Scientist: The target is a DUF4242 domain-containing protein from Desulfobulbaceae: MAEEKIRFLPYEQAAELVAAIQEEEDIDNPDRHILTVYNHEDRAICWFDFDEVMHDAGITGMSEASRQTVTDYVLHRIPDWVQGK

The starting antibody Fv, numbered sequentially along each chain, is: VH: DVQLQESGPSLVKPSQTLSLTCSVTGDSITNRIWSWIRKFPGNRLEYMGYVHYSGRAYYNPSLKSRISITRDTSKNQYYLDLNSVTTEDTATYYCANQGGSYWGQGTLVTVSA VL: DIVLTQSPATLSVTPGNSVSLSCRASQSIYLFLHWYQQKSHESPRLLIKAASTLVSGIPSRFSGSGSGTDFTLSINSVETEDFGMYFCQQTFDLPFTFGGGTKLEIK

Predicted starting complex, target first:
């Protein structure tokens, strides 16, 4: 059974849409950290599980170099549905 | 139309707490992330911190032990408290949303004996 | 903290001529770079967001370019109302930081 695949924004569109990516504690689970993506209107448009991103990118801790990798990971994976309101 | 207005004292003595209010009209403060920024003599700007629409705050590590940013949603206001000020805290203080589209007019605070 | 270095510190120009202002980041900040104008006795005014996106209501003679570490604000045919300070700001990493500014003044 094939499930519908999430479509991602082209990188250039994502990069212009996103004003900031911030590591935050999950409100519902404070032991879990998330990466919250904000647009230029200060709105959270999507989020990623911090540990999943670190694992998928092969990173063991946040540093200057790993923040670049995390940012690149996130900007390539902004779902296109964020533009749908 | 969103408007921001800083209010508070223009003169504070060293070792006291600097307290400012930002009054917001035209939008609910629960809709945005609200920041404090200051401009020192000599045109250097410093991002001090924000209060998130969830109520969480961020503080610049250079100020973390001295700074508090809070809000009152019923008054549609958010606040800056900066403890133990010195003359180096003399600056023009601005409130703004994080995206930078809306700024208050700024208020000069002088720290002097 | 990410350092933004603006150059030149002061730029003297005759109205009608075009200018470019530089902002250089101490590390890559992708497109998380924004440009502000601040005239005497006024608050900052956002001109450009995300390096090159012109803010609604800003005259088209303003444009931004660059990515990564090197960014440019261009003003085509400077008008007398354009004189003042220009600051860049990064929102790549907290604390957000500003450049030291470029003063645009009449020659």
């Amino acid at each position: 059974m094939a499930e519908e695949k999430i479509r991602f924004l082209p990188y250039e569109q994502a990069a212009e849409l996103v004003a900031a990516i911030q590591e935050e504690e999950d409100i519902d689970n404070p032991d879990r950290h998330i990466l919250t993506v904000y647009n230029h209107e200060d709105r959270a448009i999507c989020w990623f599980d911090f540990d999943e991103v670190m694992h998928d990118a092969g990173i063991t801790g946040m540093s200057e170099a790993s923040r670049q990798t995390v940012t690149d990971y996130v900007l390539h994976r902004i779902p296109d549905w964020v533009q749908g309101k | 139309d969103v408007q921001l207005q800083e209010s508070g004292p223009s003169l504070v003595k060293p070792s006291q707490t600097l307290s400012l209010t930002c009054s917001v009209t035209g939008d609910s403060i629960t809709n945005r992330i609200w920041s404090w920024i200051r401009k020192f003599p000599g045109n250097r700007l410093e991002y001090m911190g924000y209060v998130h629409y969830s109520g969480r705050a961020y503080y610049n590590p250079s100020l973390k032990s001295r700074i508090s940013i809070t809000r009152d949603t019923s008054k549609n206001q958010y606040y800056l408290d900066l403890n133990s000020v010195t003359t180096e805290d003399t600056a023009t203080y601005y409130c703004a949303n994080q995206g930078g589209s809306y700024w208050g007019q700024g208020t000069l605070v002088t720290v002097s004996a | 903290d990410i350092v933004l270095t603006q150059s030149p510190a002061t730029l003297s120009v005759t109205p009608g001529n075009s200018v470019s202002l530089s902002c250089r980041a101490s590390q890559s900040i992708y497109l998380f770079l924004h440009w502000y104008q601040q005239k005497s006795h006024e608050s900052p005014r956002l001109l450009i967001k995300a390096a090159s996106t012109l803010v609604s209501g800003i005259p088209s003679r303003f444009s931004g370019s660059g990515s990564g570490t090197d960014f440019t604000l261009s003003i085509n045919s400077v008008e007398t109302e354009d004189f003042g300070m220009y600051f860049c700001q990064q929102t790549f990493d907290l604390p957000f930081t500003f450049g030291g500014g470029t003063k645009l003044e009449i020659k």

Colleague: All the structures and binding changes here are computational predictions, not observations.

Scientist: What's the predicted effect of light-chain Leu31Ser on binding?

Colleague: Positive. Leu31, in CDR-L1, rests against the target's helical Ala15, whereas serine only grazes it. Less contact doesn't obviously explain a gain, though a small polar residue may fit this spot more easily. Ser31 joins the baseline.

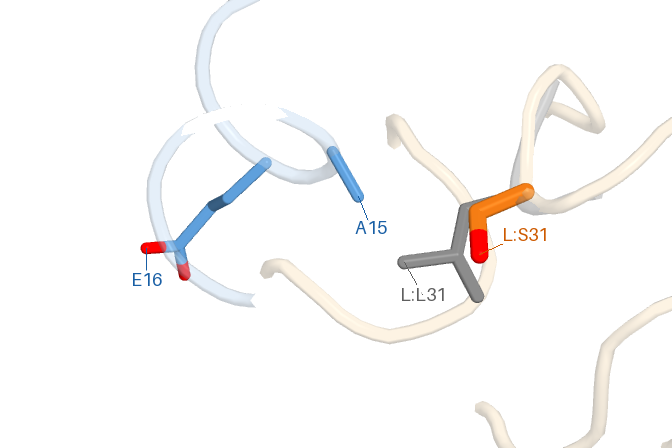
Light-chain Leu31Ser near the target's Ala15 and Glu16, with the old side chain gray, the new one orange and target residues blue. The close-ups each come from a single predicted structure, whose polar contacts are dashed; a bond that most other predictions lack is treated as absent in the text.

Scientist: Tell me plainly whether light-chain Phe92Trp helps or harms.

Colleague: It harms predicted binding badly. Phe92, in CDR-L3, lies against Arg67, Gln68 and Thr71 on a target helix. With tryptophan, the antibody can't be placed reliably, perhaps because the double ring is too bulky there. Phe92 stays.

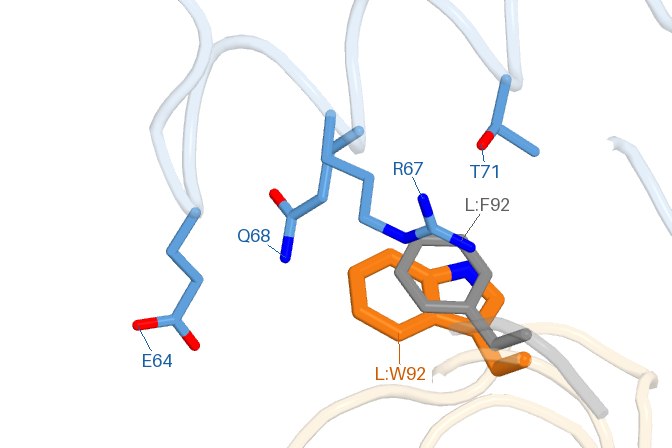
Light-chain Phe92Trp with the target's Glu64, Arg67, Gln68 and Thr71.

Scientist: How would you rate heavy-chain Ser101Lys?

Colleague: Most likely neutral, by the prediction. Ser101, in CDR-H3, has no lasting contact with the target. Lysine's charge could suit the target's Glu41, but it only brushes that residue. The baseline keeps serine.

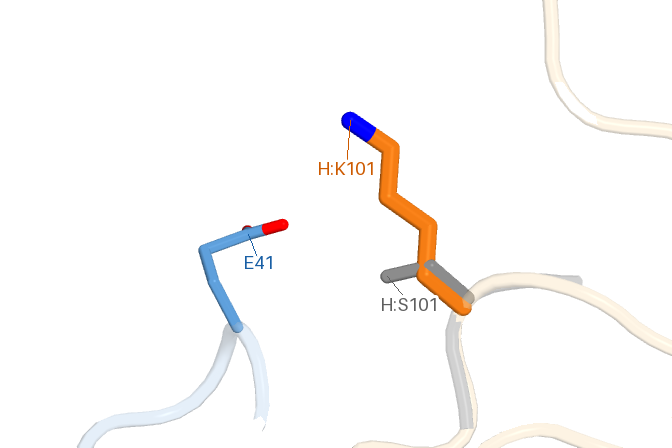
Heavy-chain Ser101Lys and the target's Glu41.

Scientist: What's the effect of heavy-chain Gln98Arg with light-chain Phe92Glu/Asp93Leu?

Colleague: Strongly negative in the prediction, with no dependable binding arrangement. Heavy-chain Gln98 only skims the target's Gln22 and Asp42. The light-chain substitutions remove both the ring lying on the target's helix and Asp93's salt bridge to Arg67 there. Those losses are plausible causes, but I can't divide the blame among the three. None is kept.

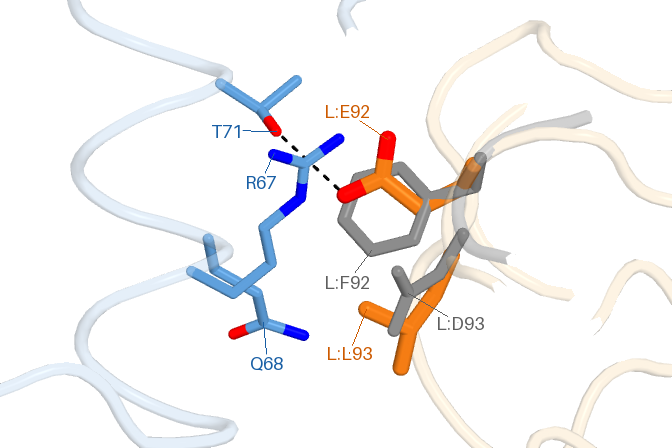
Light-chain Phe92Glu/Asp93Leu beside the target's Arg67, Gln68 and Thr71.

Scientist: Does light-chain Gln27Met/Tyr30Asn/Ala50Thr help or harm?

Colleague: It's predicted to harm a great deal. In the baseline, Gln27 touches the target's Glu64, and Ala50 its Glu16. Tyr30 hydrogen-bonds to the backbone of the target's Gln68 and covers Gln68, Thr71 and Asp72. The new design has no trustworthy placement. Asparagine could hardly replace that broad ring, but any of the three might be responsible, and all are dropped.

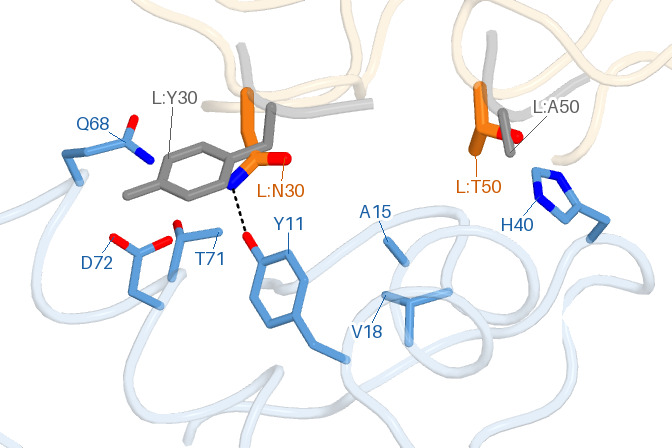
Light-chain Tyr30Asn/Ala50Thr among target residues including Ala15, Gln68, Thr71 and Asp72.

Scientist: Rate light-chain Phe32Ile for me.

Colleague: Very harmful, according to the model. Phe32, in CDR-L1, sits against the target's Val18, Ala19, Ala20, Ile21, Thr71 and Leu75, a largely hydrophobic patch where strand meets helix. With isoleucine, the complex becomes uncertain. Hydrophobicity alone seems insufficient, since a shorter, branched side chain probably can't fill the space as a flat ring does. Phe32 remains.

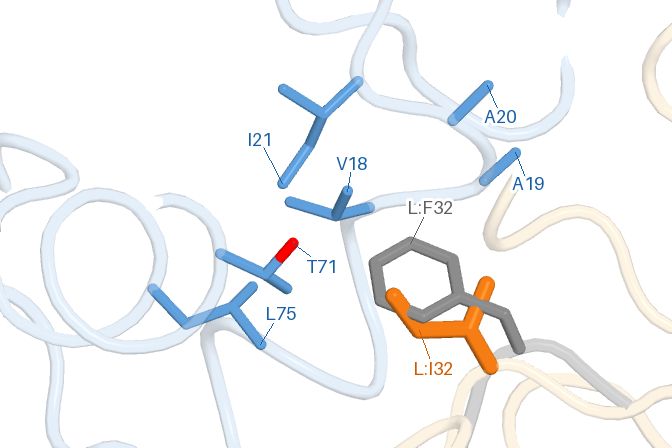
Light-chain Phe32Ile with the target's Val18, Ala19, Ala20, Ile21, Thr71 and Leu75.

Scientist: What does heavy-chain Asn97Lys do to binding?

Colleague: The predicted effect is sharply negative. Asn97, in CDR-H3, sits against Asp42 in a target loop and hydrogen-bonds to it. Lysine looks like a natural partner for aspartate, yet no convincing complex emerges. It may be too long for a position already so close to the target. We keep asparagine.

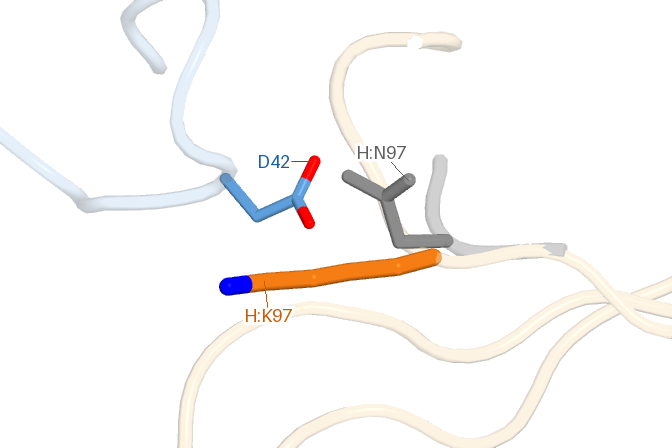
Heavy-chain Asn97Lys, laid onto the earlier design's pose, beside the target's Asp42.

Scientist: Is light-chain Lys49Asn a help or a harm?

Colleague: Neither, really, in the prediction. This framework position leans on the target's His40 with either side chain, so that contact doesn't appear to need lysine's length or charge. The baseline is unchanged.

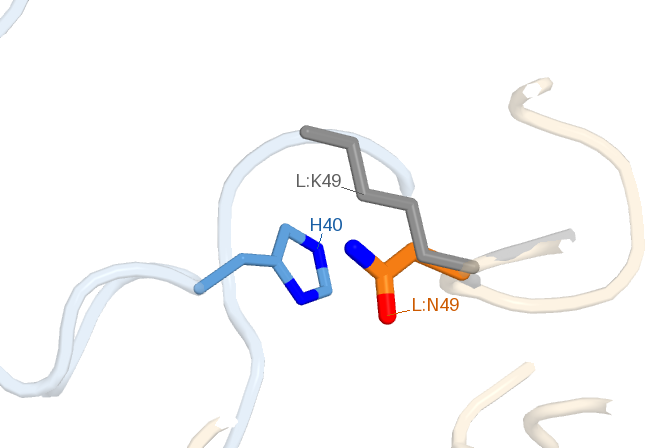
Light-chain Lys49Asn next to the target's His40.

Scientist: Your rating for heavy-chain Tyr50Arg?

Colleague: Harmful, the model suggests. Tyr50, in CDR-H2, hydrogen-bonds to Gln22 on a target strand, and so does arginine, so the contacts don't explain the drop. A rigid ring may support the site better than a flexible, charged side chain. Tyr50 stays.

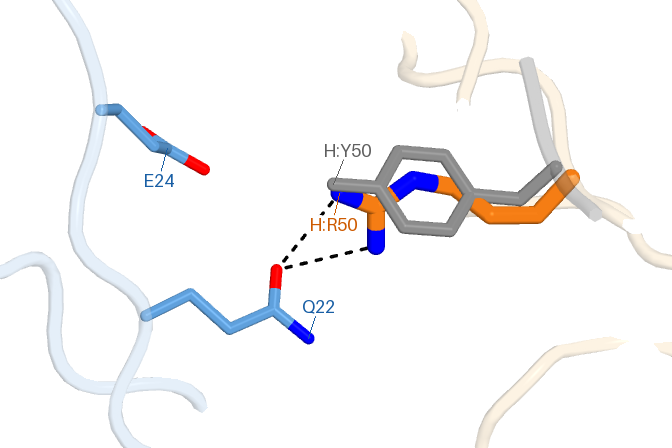
Heavy-chain Tyr50Arg with the target's Gln22 and Glu24.

Scientist: And the effect of heavy-chain Tyr53Ile?

Colleague: Predicted to be strongly negative. Tyr53, in CDR-H2, hydrogen-bonds to the backbone of the target's Ala44. Isoleucine has no polar group to offer and just grazes the target's Asp42. Heavy-chain Arg32 gains a salt bridge to Asp42, but that apparently can't make up for tyrosine's reach and hydroxyl. The substitution is discarded.

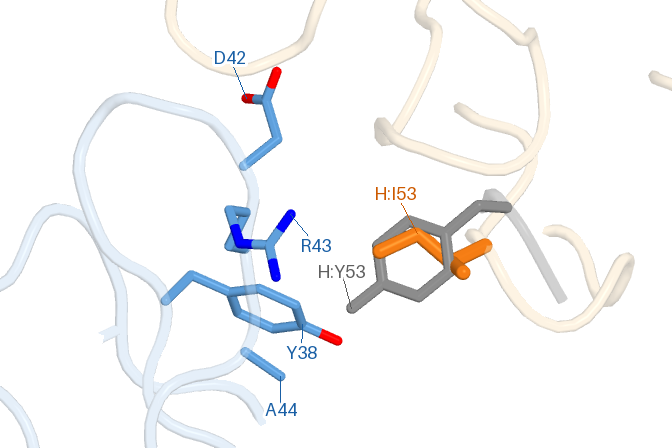
Heavy-chain Tyr53Ile near the target's Tyr38, Asp42, Arg43 and Ala44.

Scientist: Plainly, does heavy-chain Asn97Tyr help or harm?

Colleague: It severely harms predicted binding. Asparagine's hydrogen bond and close fit with the target's Asp42 give way to a design with no reliable docking. Both lysine and tyrosine can donate hydrogen bonds, and both are larger than asparagine, so I infer that room is limited. Asn97 stays.

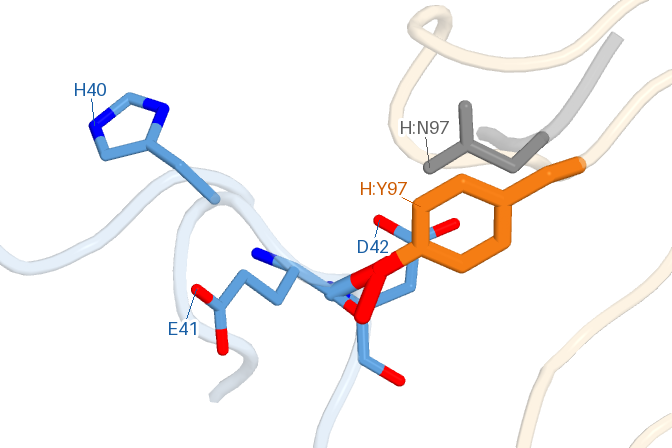
Heavy-chain Asn97Tyr with the target's His40, Glu41 and Asp42.

Scientist: How does light-chain Phe92Tyr rate?

Colleague: Beneficial, going by the prediction. Tyrosine still lies against the target's Arg67 and Thr71, though less against Gln68. Elsewhere in the light chain, Tyr30 gains a hydrogen bond to the target's Asp72, while Ser28 loses its backbone bond to Gln68 and Phe32 its contact with Thr71. That mixed exchange gives no single cause, but a single ring with a polar tip may suit this polar helix face better than tryptophan's bulk. Tyr92 enters the baseline.

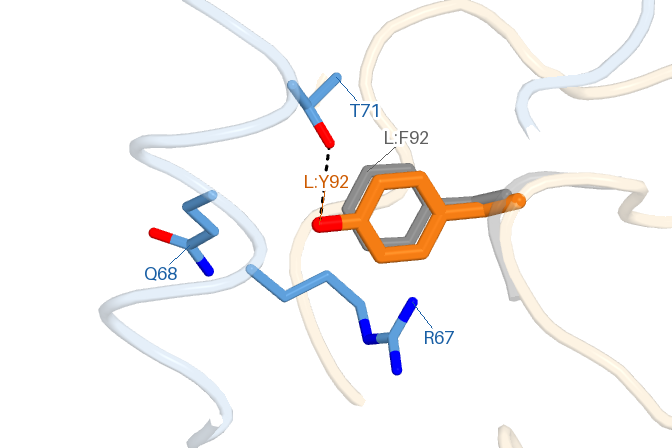
Light-chain Phe92Tyr against the target's Arg67, Gln68 and Thr71.

Scientist: What's the effect of heavy-chain His52Tyr/Arg56Glu with light-chain Thr53Arg?

Colleague: Very negative, as modelled. His52 hydrogen-bonds to the target's Tyr38 and rests against it. In this baseline, Arg56 only brushes the target's Glu24, and Thr53 its Glu16. The new design finds no credible placement. Tyrosine might crowd Tyr38, or glutamate might repel Glu24, but these possibilities aren't separated. None carries forward.

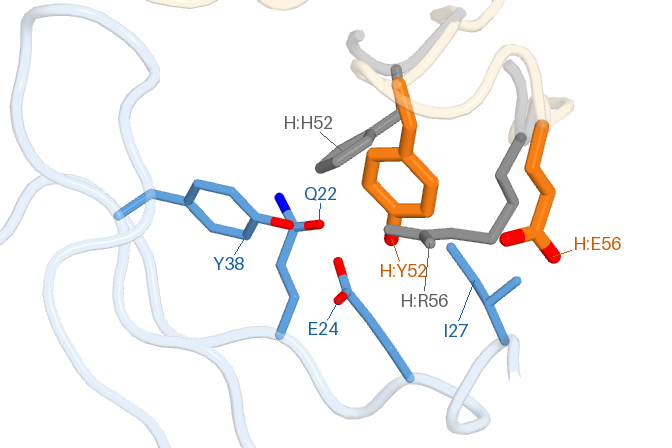
Heavy-chain His52Tyr/Arg56Glu, laid onto the earlier design's pose, with the target's Gln22, Glu24, Ile27 and Tyr38.

Scientist: Would heavy-chain Ile33Val help or harm?

Colleague: It's expected to harm. Both side chains at this CDR-H1 position touch the target's Tyr38 and Asp42. With valine, heavy-chain Arg32 and Arg56 even gain hydrogen bonds to the backbone of the target's Glu41 and Glu25, respectively. The contacts don't account for the decline, though having one less carbon may loosen the fit. Isoleucine stays.

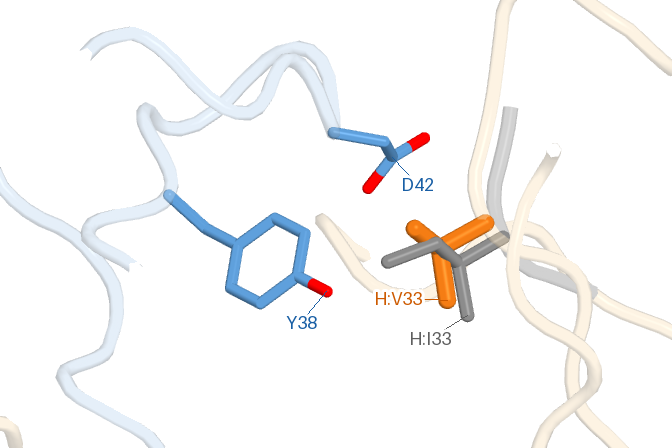
Heavy-chain Ile33Val with the target's Tyr38 and Asp42.

Scientist: Rate light-chain Tyr92Gln.

Colleague: Harmful to predicted binding. Glutamine still touches the target's Thr71 and hydrogen-bonds to it, while its own backbone bonds to the target's Arg67. But the ring's packing against Arg67 is gone, as is light-chain Tyr30's bond to the target's Asp72. A suitably sized aromatic surface seems worth more here than the new hydrogen bonds. We keep Tyr92.

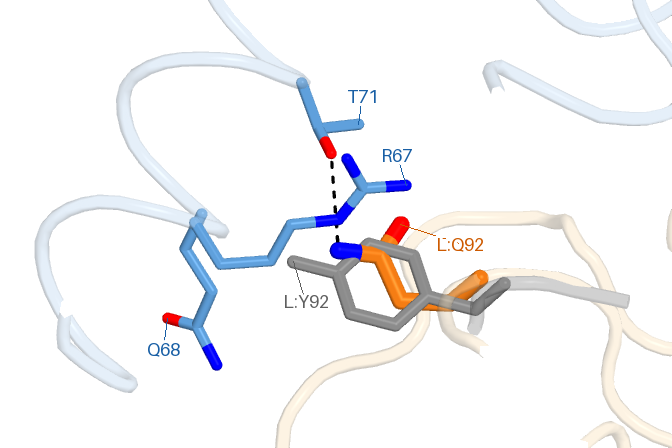
Light-chain Tyr92Gln beside the target's Arg67, Gln68 and Thr71.

Scientist: The effect of light-chain Gln27His?

Colleague: Neutral, the model says. Histidine keeps this CDR-L1 position's contact with the target's Glu64 and adds a hydrogen bond to it, while light-chain Tyr30 loses its bond to the target's Asp72. These may offset each other. Gln27 remains.

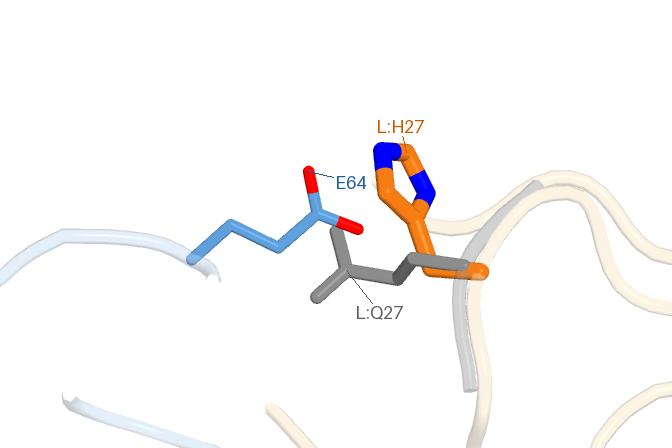
Light-chain Gln27His and the target's Glu64.

Scientist: Does heavy-chain Gln98Trp/Ser101Lys with light-chain Thr53Lys help or harm?

Colleague: Neither, really, as predicted. Where glutamine only skims the surface, Trp98 spreads over the target's Ala20, Gln22, Tyr38 and Asp42, and its backbone hydrogen-bonds to Asp42. Lys101 makes no lasting contact, and Lys53 just grazes the target's Glu16. Meanwhile, heavy-chain Tyr50 loses its bond to the target's Gln22, and light-chain Tyr30 its bond to Asp72, which may cancel the gains. The baseline stands.

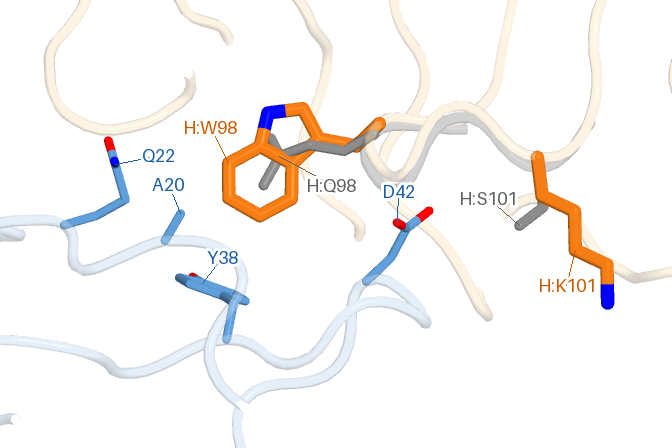
Heavy-chain Gln98Trp/Ser101Lys with the target's Ala20, Gln22, Tyr38 and Asp42.

Scientist: How would you rate heavy-chain Gln98Trp/Gly99Met with light-chain Thr53Lys?

Colleague: Beneficial, in the prediction. Trp98 makes the same contacts as in the previous design. Met99 keeps glycine's backbone hydrogen bond to the target's Asp42 and adds a side chain that lies against Ala19 and His40. Lys53 now settles against the target's Glu16. Light-chain Phe32 regains the target's Thr71 and light-chain Leu94 meets its Gln22, although heavy-chain Tyr50 again loses its bond to Gln22.

The previous design shares Trp98 and Lys53, and Ser101Lys is neutral alone, so the comparison points to Met99, perhaps filling space that glycine leaves empty. It may still depend on its partners. All three substitutions join the baseline.

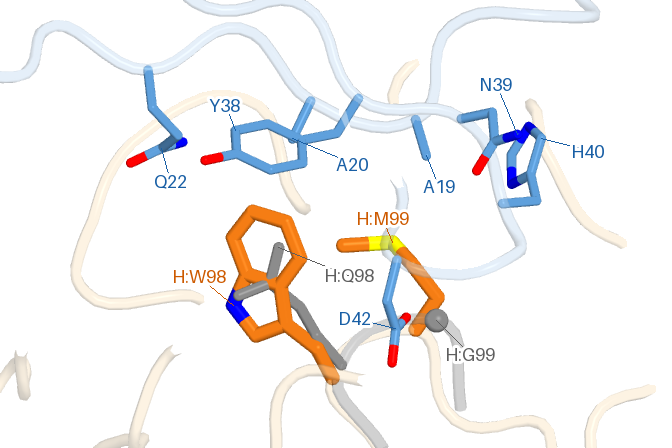
Heavy-chain Gln98Trp/Gly99Met among target residues including Ala19, Ala20, Gln22, Tyr38, His40 and Asp42.

Scientist: Which design is best overall?

Colleague: That one, which carries heavy-chain Gln98Trp/Gly99Met and light-chain Leu31Ser/Thr53Lys/Phe92Tyr. Its predicted binding is far better than the starting design's, and its interface is modelled with confidence.

Its sequence is: VH: DVQLQESGPSLVKPSQTLSLTCSVTGDSITNRIWSWIRKFPGNRLEYMGYVHYSGRAYYNPSLKSRISITRDTSKNQYYLDLNSVTTEDTATYYCANWMGSYWGQGTLVTVSA VL: DIVLTQSPATLSVTPGNSVSLSCRASQSIYSFLHWYQQKSHESPRLLIKAASKLVSGIPSRFSGSGSGTDFTLSINSVETEDFGMYFCQQTYDLPFTFGGGTKLEIK

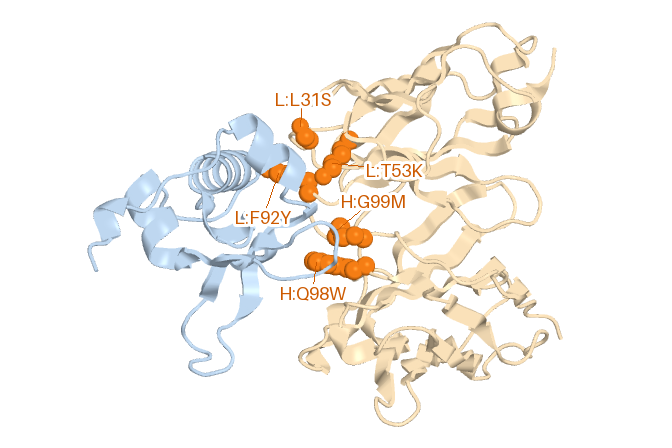
The whole final complex, with the target pale blue, the binder pale orange and the side chains that differ from the start as orange spheres.

Scientist: So what does this target want from a binder?

Colleague: The predictions favor light-chain aromatic rings on the target's helix from Arg67 to Leu75 and the neighboring strand. That means phenylalanine at 32 for the hydrophobic patch, and tyrosine at 92 against Arg67 and Thr71. Tyr30 and the salt bridge from Asp93 to the target's Arg67 also look worth keeping, though they are only changed in groups. At light-chain 31, serine is preferred to leucine.

Around the target's Tyr38 and its Asp42 loop, the predictions favor heavy-chain isoleucine at 33, a compact asparagine at 97 and tyrosine at 53, reaching the backbone of Ala44. They also favor heavy-chain Trp98 and Met99, introduced together with light-chain Lys53, which add packing while their backbones bond to the target's Asp42. Light-chain 27 and 49 and heavy-chain 101 tolerate the substitutions tried, without gain.

They argue against larger residues at heavy-chain 97, tryptophan at light-chain 92, and giving up the rings at light-chain 32 and 92 or heavy-chain 50 and 53. On this target, an extra hydrogen bond or an opposite charge is not enough to improve predicted binding unless the side chain also fits.